Scientist: The target is the DUF559 domain-containing protein from Acidipropionibacterium virtanenii.

Target sequence: MMRAHLAALGCPLPVLQFVLRDPDGRFVSRNDFGWPDWKVVAEYDGMGKYTTLLKPGETAADAIAREKAREADIRAQGYEFTRFMAQDLRKPEKAAARLMKLLRANGYRG

Starting nanobody, numbered sequentially along the chain: QVQLVESGGGSVQAGGSLRLSCAASGQTSGLINAGWFRQAPGKEREGVAALKVFSGSTYYADSVKGRFTVSLDNAKNTVYLQMNSLKPEDTALYYCAAVFLLAVGGGLFLLAQYWGQGTQVTVSA

Here is the predicted structure of the unmutated complex.
């Protein structure tokens, strides 16, 4: 049985199910985690690589294009985007350091 | 802590159906992802289906799309895998996995991934 932790050494708790909207209130994305005070969003993708599992009716090329477009839309709102993978649960200090770097680059002082 | 228990495995002839269940118990708040993996003898474990709780999005391996459906009953903390049109190559030990966000006080959190013990699915020609 595999167990993994993401130890958030000083990382603030995220907003779960964070919905990002553009200035007109239109939907942009829904992410597993959001830190809107510092314009960071994140996903956990540890159930498999993005291209291993596909949405119904989707090819691998479609999935790549979809994810590129979604990331671009997020960044157009001034947000940073990152992913946590299965190995990040095994080595949570690296994942926490990566997240903290993004938060601090955007003004987090904790 | 969280415990995952699979059930619903068994033997079936090709073309048949089975529904696997994965019941979560313990500290089950904070579920964010759930999914099913399988491992046939002599093969690497492979992903079969996954579900993101917050979006409701479902994801499938190409080999099972159109035949398998993953779903969640949040009230029962139970993840299902409906398997239709089963083939001999679907024979494997099927595992449930789930990921939880756990708040640990002081503004800290961790992610924890749990696995079930597995349930055997055998599909005869």
């Amino acid at each position: 049985m595999m167990r993994a932790h993401l130890a958030a050494l000083g990382c603030p708790l995220p907003v779960l199910q964070f919905v990002l909207r553009d200035p007109d209130g239109r939907f942009v994305s829904r992410n597993d985690f959001g830190w809107p005070d510092w314009k960071v969003v994140a996903e956990y993708d540890g159930m498999g690589k993005y291209t291993t599992l596909l949405k119904p009716g989707e090819t691998a090329a479609d999935a790549i294009a979809r994810e590129k477009a979604r990331e671009a839309d997020i960044r157009a709102q001034g947000y940073e985007f990152t992913r946590f993978m299965a190995q990040d649960l095994r080595k949570p200090e690296k994942a926490a350091a990566r997240l903290m770097k993004l938060l601090r680059a955007n003004g987090y002082r904790g | 802590q969280v415990q995952l228990v699979e059930s619903g495995g068994g033997s079936v002839q090709a073309g048949g159906s089975l529904r696997l269940s994965c019941a979560a118990s313990g500290q089950t708040s904070g579920l964010i992802n759930a999914g099913w993996f399988r491992q046939a003898p002599g093969k690497e474990r492979e992903g079969v289906a996954a579900l993101k709780v917050f979006s409701g999005s479902t994801y499938y391996a190409d080999s099972v799309k159109g035949r398998f459906t993953v779903s969640l009953d949040n009230a029962k903390n139970t993840v299902y895998l409906q398997m239709n049109s089963l083939k001999p190559e679907d024979t494997a030990l099927y595992y449930c996995a789930a990921v939880f966000l756990l708040a640990v006080g002081g503004g800290l959190f961790l992610l924890a991934q749990y696995w079930g013990q597995g349930t055997q699915v055998t599909v005869s020609a």

All structures and binding outcomes here are computed rather than measured.

What does A50V/F54L/T58V/Y59H in CDR2 do?

Colleague: It gives a predicted loss, so the starting design stays. Originally, the binder's Ala50 rests against target Met47, and its Phe54 against target Leu16, Gln17 and Asp32. Binder Tyr59 lies along the target loop from Leu53 to Lys55, which Thr58 only grazes. The mutant cannot be placed reliably on the target. Shrinking the aromatic side chains may cost packing, but no single change can be blamed.

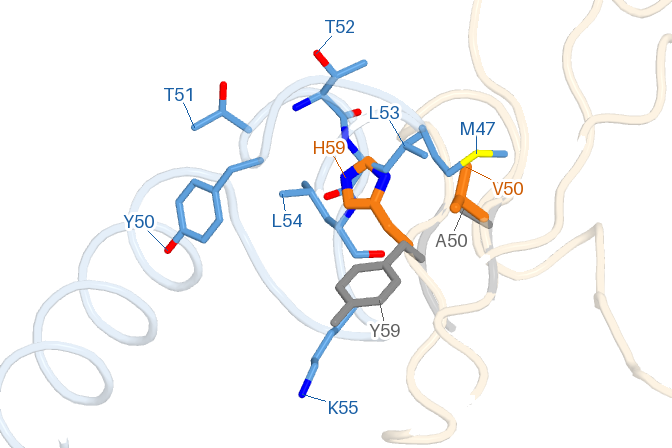
Y59H and A50V laid onto the earlier pose near target Met47 and Leu53 to Lys55, with old side chains gray, new ones orange and target residues blue. The close-ups each come from a single predicted structure, whose polar contacts are dashed; the text follows the consensus of the predictions, so the two can differ.

Scientist: What about I32H in CDR1?

Colleague: That is predicted to be deleterious and is dropped. The binder's Ile32 sits against Phe33 and Tyr44, aromatic residues on the target's strands. With histidine, no dependable binding mode emerges. A flat, polar ring probably suits this hydrophobic patch less well than a branched aliphatic side chain.

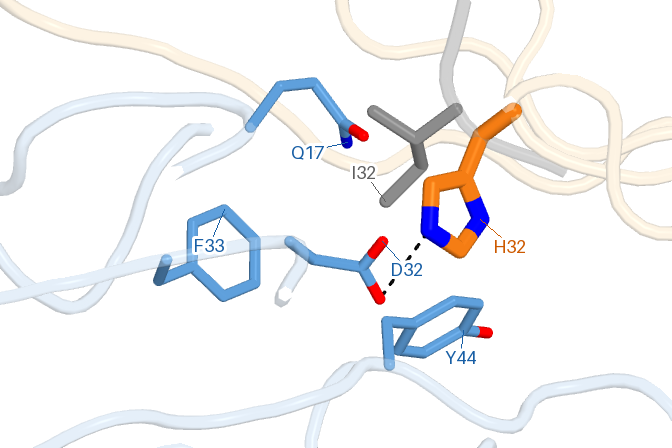
I32H with target Gln17, Asp32, Phe33 and Tyr44.

Scientist: And L108G in CDR3?

Colleague: The modelled interface improves, and this becomes the best design so far. The binder's Leu108 was pressed against target Leu9 and Gly10, where a strand turns into a loop. Glycine only brushes that stretch, and binder Leu111 also loses its contact with target Leu89, so added packing is not the explanation. Glycine allows backbone angles that other residues disfavor, which may help CDR3 follow the target's chain.

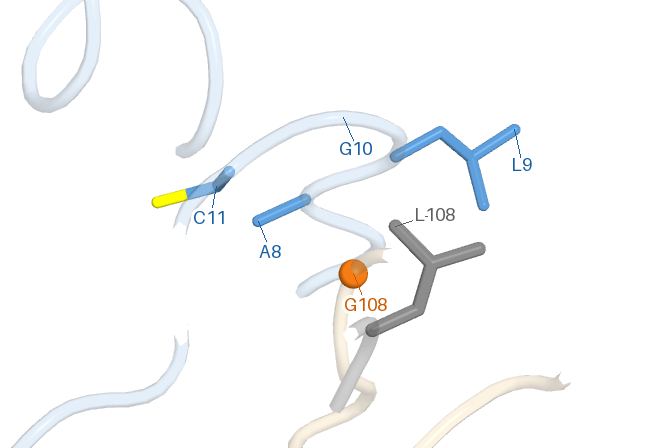
L108G beside target Ala8, Leu9, Gly10 and Cys11.

Scientist: How does V104L, in the same loop, compare with that?

Colleague: The predicted effect is negative, so valine stays. Binder Val104 makes only glancing contact with target Leu9, and the leucine mutant has no well-defined position on the target. Both side chains are hydrophobic, so shape may matter, but so light a contact explains little.

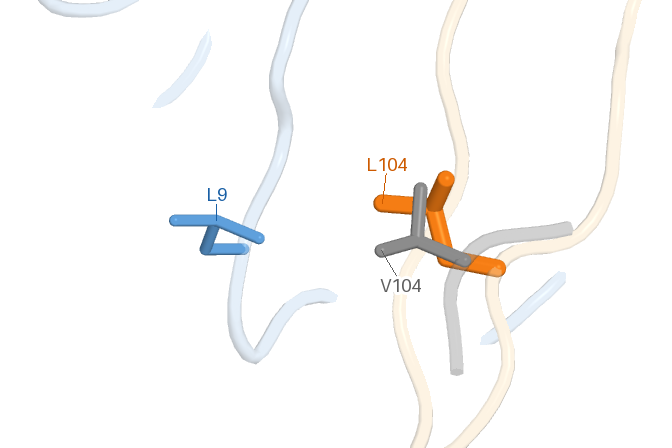
V104L next to target Leu9.

Scientist: What happens with G30D in CDR1?

Colleague: The modelled interface deteriorates, and the mutant is set aside. The binder's Gly30 has no consistent contact with the target, and with aspartate the placement of the binder becomes uncertain. The contacts offer no reason for this loss.

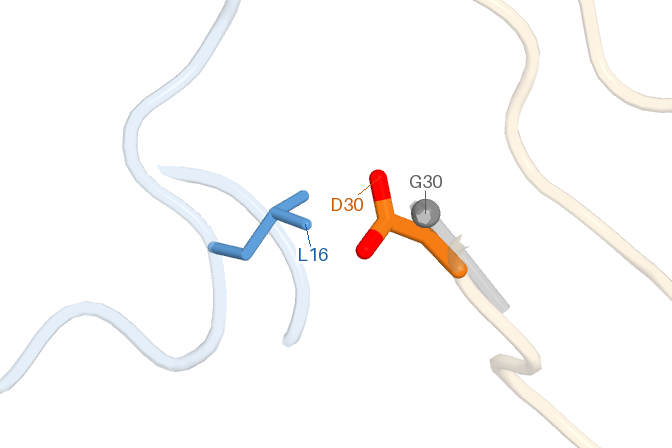
G30D near target Leu16.

Scientist: Staying in CDR1, what about A34Y?

Colleague: A predicted loss, so alanine is retained. Binder Ala34 sits just within reach of target Met47, and the tyrosine mutant yields no trustworthy complex. There may be too little room here for a large ring.

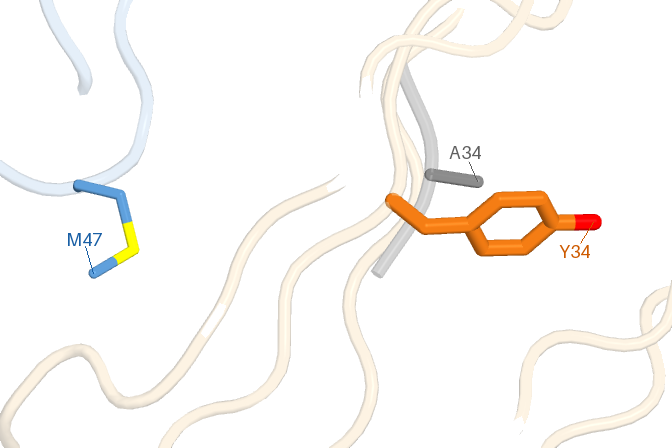
A34Y near target Met47.

Scientist: How does the combination G35D/F54M/L101N/A112L fare?

Colleague: It is predicted to be strongly deleterious and goes no further. Beforehand, binder Phe54 contacts target Leu16 and Gln17, and binder Leu101 contacts target Pro14 and Phe33. The binder's Gly35 skims target Met47, while its Ala112 skims target Ala4 and His5. Afterward, no clear binding arrangement remains. Polar groups near hydrophobic surfaces and extra bulk at small positions are both plausible causes, but they cannot be separated.

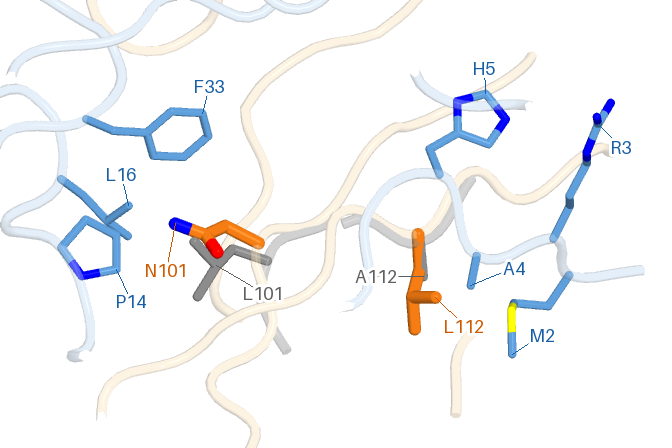
A112L and L101N laid onto the earlier pose, with target Met2 to His5, Pro14, Leu16 and Phe33.

Scientist: And G30D/S55G/L101F/Q113E?

Colleague: This brings a predicted gain, and all four changes enter the best design so far. Binder Gln113 only grazed target Met2, Arg3 and Tyr44. Glutamate there forms a salt bridge and a backbone hydrogen bond with target Arg3, and both hydrogen bonds to and rests against target His5. Its negative charge complements the arginine.

The binder's Phe101 keeps leucine's contacts with target Pro14 and Phe33 and extends to Leu16, as a broader hydrophobic side chain can. Binder Asp30 now meets that same Leu16, and Gly55 lightly touches target Gln17 where serine had no stable partner. Binder Asn33 loses its hydrogen bond to the backbone of target Tyr44. The credit belongs to the set. G30D alone was a predicted loss, so it either depends on its companions or is outweighed by them.

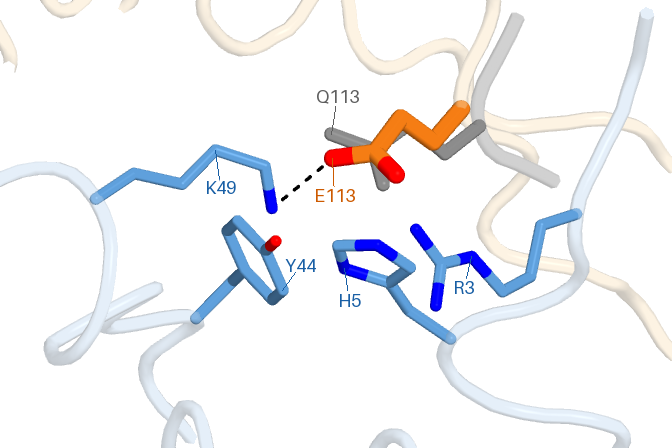
Q113E with target Arg3, His5, Tyr44 and Lys49.

Scientist: What if leucine returns, with G108L?

Colleague: The predicted effect is strongly negative, so glycine remains. By now, binder Gly108 forms a backbone hydrogen bond with target Cys11. With leucine, the binder has no convincing placement. Leucine was accommodated in the starting design, but CDR3 may now follow a path that leaves no room for it. Together with the earlier L108G result, this supports glycine here.

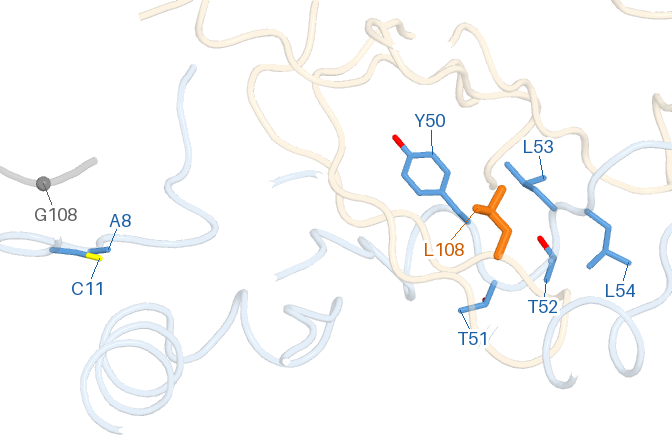
G108L laid onto the earlier pose, with target Ala8, Cys11 and Tyr50 to Leu54.

Scientist: What does L111I do in CDR3?

Colleague: It is predicted to be neutral, and leucine is kept. At binder position 111, both side chains nestle against target Leu6, Phe33 and Tyr44. The backbone hydrogen bond to target Leu6 survives, while the one to His5 goes. Elsewhere, binder Ile32 gains contact with target Asp32, and binder Glu113 hydrogen bonds to target Tyr44, but binder Phe54 loses target Leu16 and Asp32. The site seems to accept either aliphatic shape at this size.

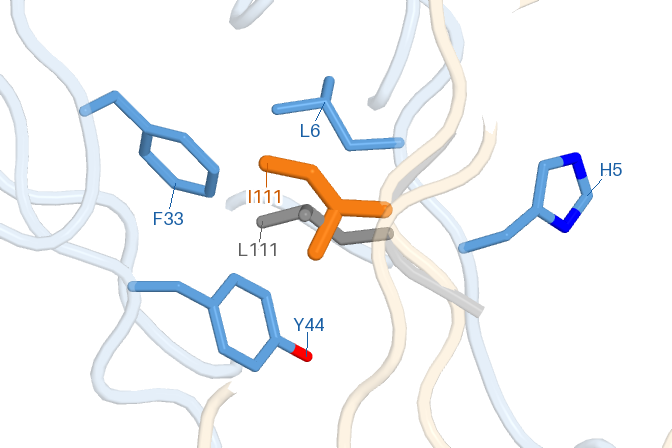
L111I among target His5, Leu6, Phe33 and Tyr44.

Scientist: And L102F, also in CDR3?

Colleague: That change is predicted to be beneficial and joins the best design so far. Neither leucine nor phenylalanine at binder position 102 touches the target consistently, and the only other difference is that binder Leu111 stops packing against target Leu6. The contacts do not explain the gain. An effect on the loop's own shape is possible, but speculative.

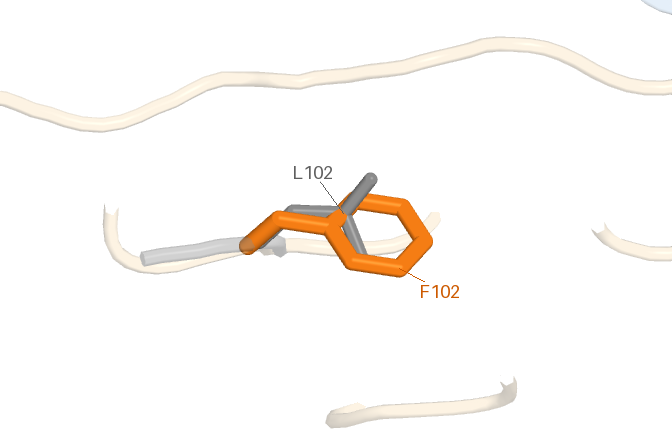
L102F, with no target residue close enough to be drawn.

Scientist: Next door, how does F101W do?

Colleague: The modelled interface deteriorates, so Phe101 stays. Tryptophan keeps the contacts with target Pro14, Leu16 and Phe33 and adds Leu13. Binder Ile32 also picks up target Tyr44, and binder Ala50 picks up target Met47. These additions do not account for a loss. The larger ring may fit with some strain, and touching more of the target need not mean better predicted binding.

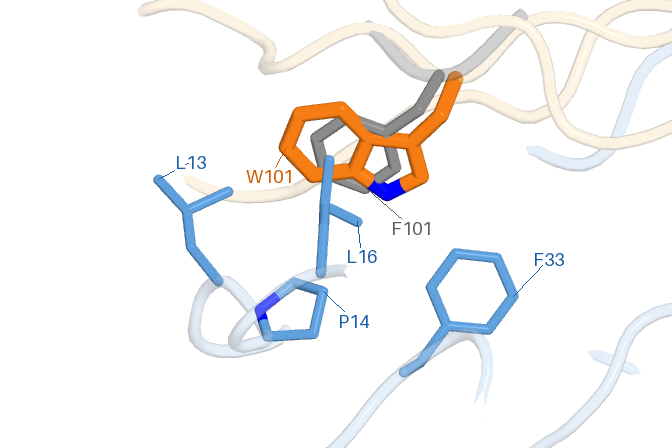
F101W with target Leu13, Pro14, Leu16 and Phe33.

Scientist: What comes of D30V/A34F/Y59V/E113L?

Colleague: A large predicted loss, and none of it is carried forward. The binder shifts on the target. Its Glu113 had backbone hydrogen bonds to target Arg3 and Ala4 and lay against Leu89, whereas leucine contacts Met2 instead. Binder Val59 gives up tyrosine's hold on target Leu53 to Lys55 and merely grazes Met47. Binder Phe34 lacks even alanine's faint contact with that methionine, while Val30 still reaches target Leu16.

The salt bridge from binder Lys52 to target Glu43 also disappears, along with contacts from binder Phe54 to target Leu16 and from binder Val104 to target Leu9. A new contact between binder Ile32 and target Asp32 is apparently little compensation. The disruption is too widespread to assign to one change.

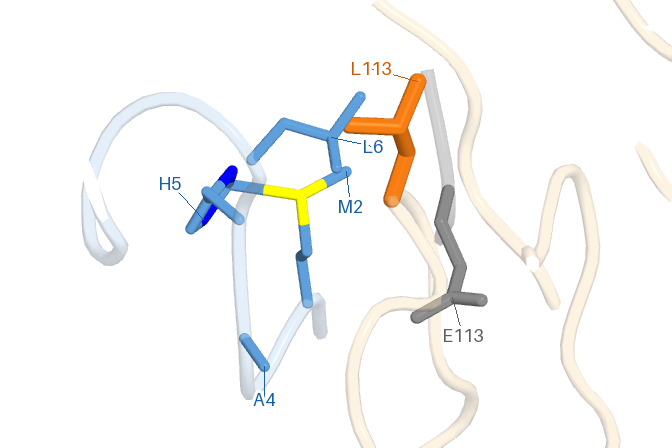
E113L with the old binder laid onto the new pose, beside target Met2, Ala4, His5 and Leu6.

Scientist: Back at position 111, what about L111Q?

Colleague: It is predicted to be highly deleterious and is discarded. Binder Leu111 lies against target Phe33 and Tyr44, with its backbone hydrogen bonded to target Leu6. The glutamine mutant has no reliable binding mode. Since isoleucine is tolerated, the likely problem is a polar amide in a hydrophobic site, where it would shed water without finding good hydrogen bond partners.

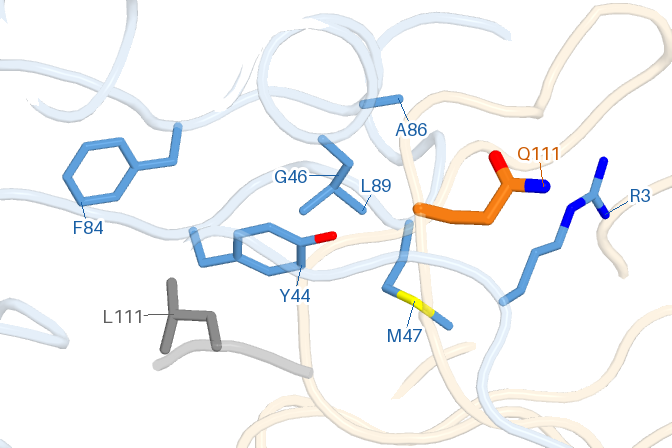
L111Q laid onto the earlier pose, with target residues including Tyr44, Met47, Phe84 and Leu89.

Scientist: How about I32E in CDR1?

Colleague: The modelled interface deteriorates sharply, so isoleucine stays. Binder Ile32 leans on target Phe33, and glutamate leaves the complex poorly defined. A carboxylate is a poor partner for that ring and may also be repelled by the target's nearby Asp32. As with histidine, the result suggests a preference for a nonpolar side chain.

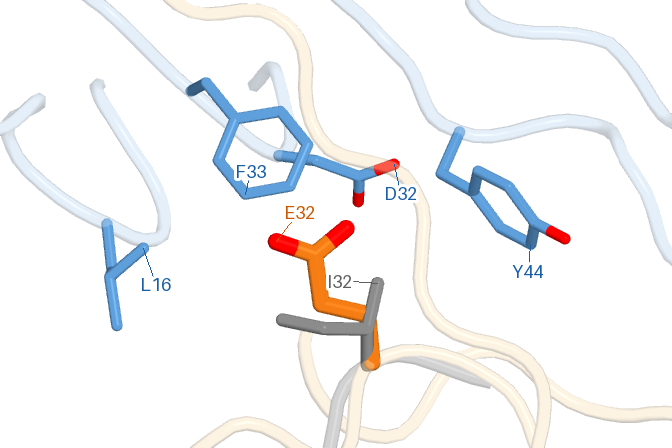
I32E laid onto the earlier pose, with target Leu16, Asp32, Phe33 and Tyr44.

Scientist: And L111W?

Colleague: The predicted loss is large, and leucine remains. Tryptophan preserves the backbone hydrogen bond to target Leu6 and the contact with Phe33. It adds packing against target Leu6 and Phe84 but gives up Tyr44. Farther along CDR3, binder Gly107 loses its backbone hydrogen bond to target Gly10. The bulky ring may push the loop out of place. Taken with isoleucine and glutamine, this suggests that the site needs both hydrophobicity and moderate size.

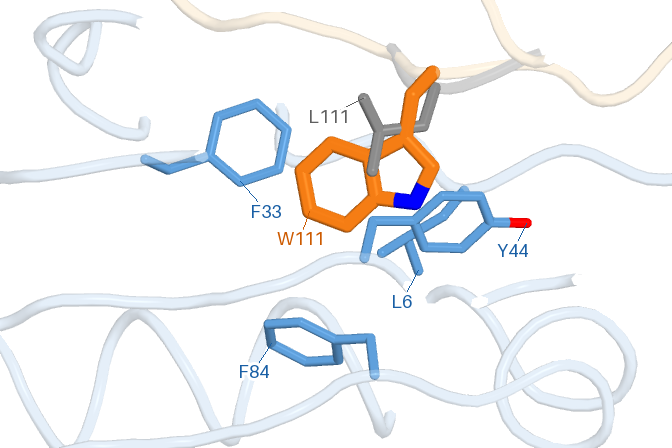
L111W among target Leu6, Phe33, Tyr44 and Phe84.

Scientist: What does Y114R do in CDR3?

Colleague: Its predicted effect is strongly negative, so it is not adopted. Binder Tyr114 covers target Met1 and Met2, and the arginine mutant cannot be positioned with confidence. An aromatic face suits methionine's flexible, nonpolar side chain. Arginine removes that face and puts positive charge near target Arg3, either of which could hurt.

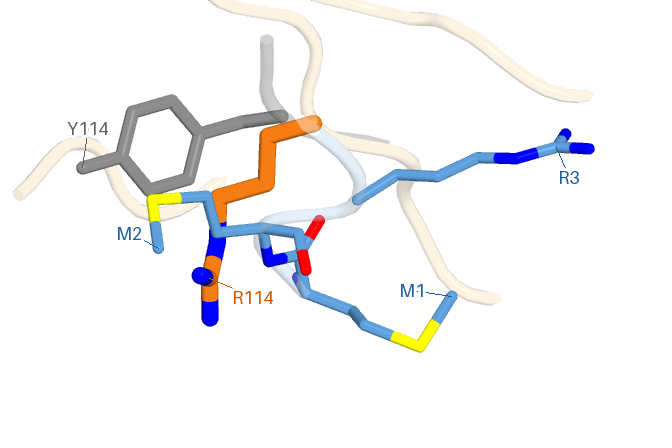
Y114R laid onto the earlier pose, with target Met1, Met2 and Arg3.

Scientist: Which design is best overall?

Colleague: The one carrying G30D/S55G/L101F/L102F/L108G/Q113E. Its predicted gain over the start is large, though confidence in the modelled interface is only moderate.

Its sequence is: QVQLVESGGGSVQAGGSLRLSCAASGQTSDLINAGWFRQAPGKEREGVAALKVFGGSTYYADSVKGRFTVSLDNAKNTVYLQMNSLKPEDTALYYCAAVFFFAVGGGGFLLAEYWGQGTQVTVSA

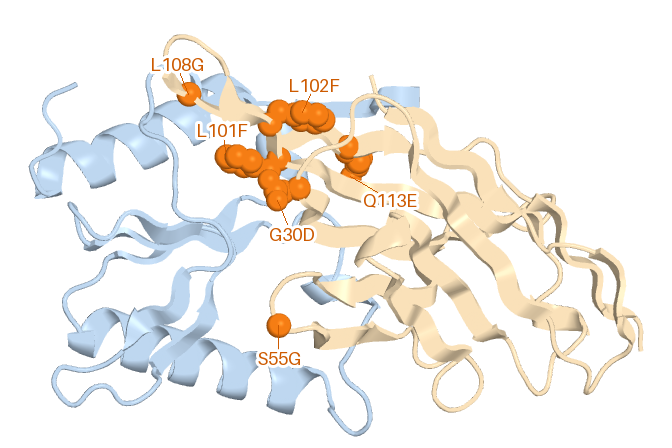
The whole final complex, with the target pale blue, the binder pale orange and side chains that differ from the start as orange spheres.

Scientist: So what does this target want from a binder?

Colleague: The predictions favor a CDR3 that runs along the target from Met1 to Cys11, held by backbone hydrogen bonds from binder Gly107, Gly108, Phe109, Leu111, Glu113 and the framework's Trp115. Glycine is preferred at binder position 108, valine at 104 and tyrosine at 114. Glu113 arrived as part of a favorable set, but its salt bridge to target Arg3 is absent from the final model, so the value of its charge is uncertain.

Around target Phe33 and Tyr44, they favor hydrophobic side chains of the appropriate size: isoleucine at binder position 32, leucine or isoleucine at 111, and phenylalanine over tryptophan at 101. Phenylalanine is also preferred at 102, for reasons the contacts do not reveal.

In CDR2, binder Lys52 forms salt bridges with target Asp32 and Glu43, Phe54 covers target Leu16 and Gln17, and Tyr59 lines target Leu53 to Lys55. Binder Asn33 and Phe37 meet target Met47. These look worth preserving, although none was changed on its own.

The predictions disfavor polar or charged side chains at binder positions 32 and 111, arginine at 114, aromatic bulk at 34, and tryptophan at 101 or 111, even where it reaches more of the target.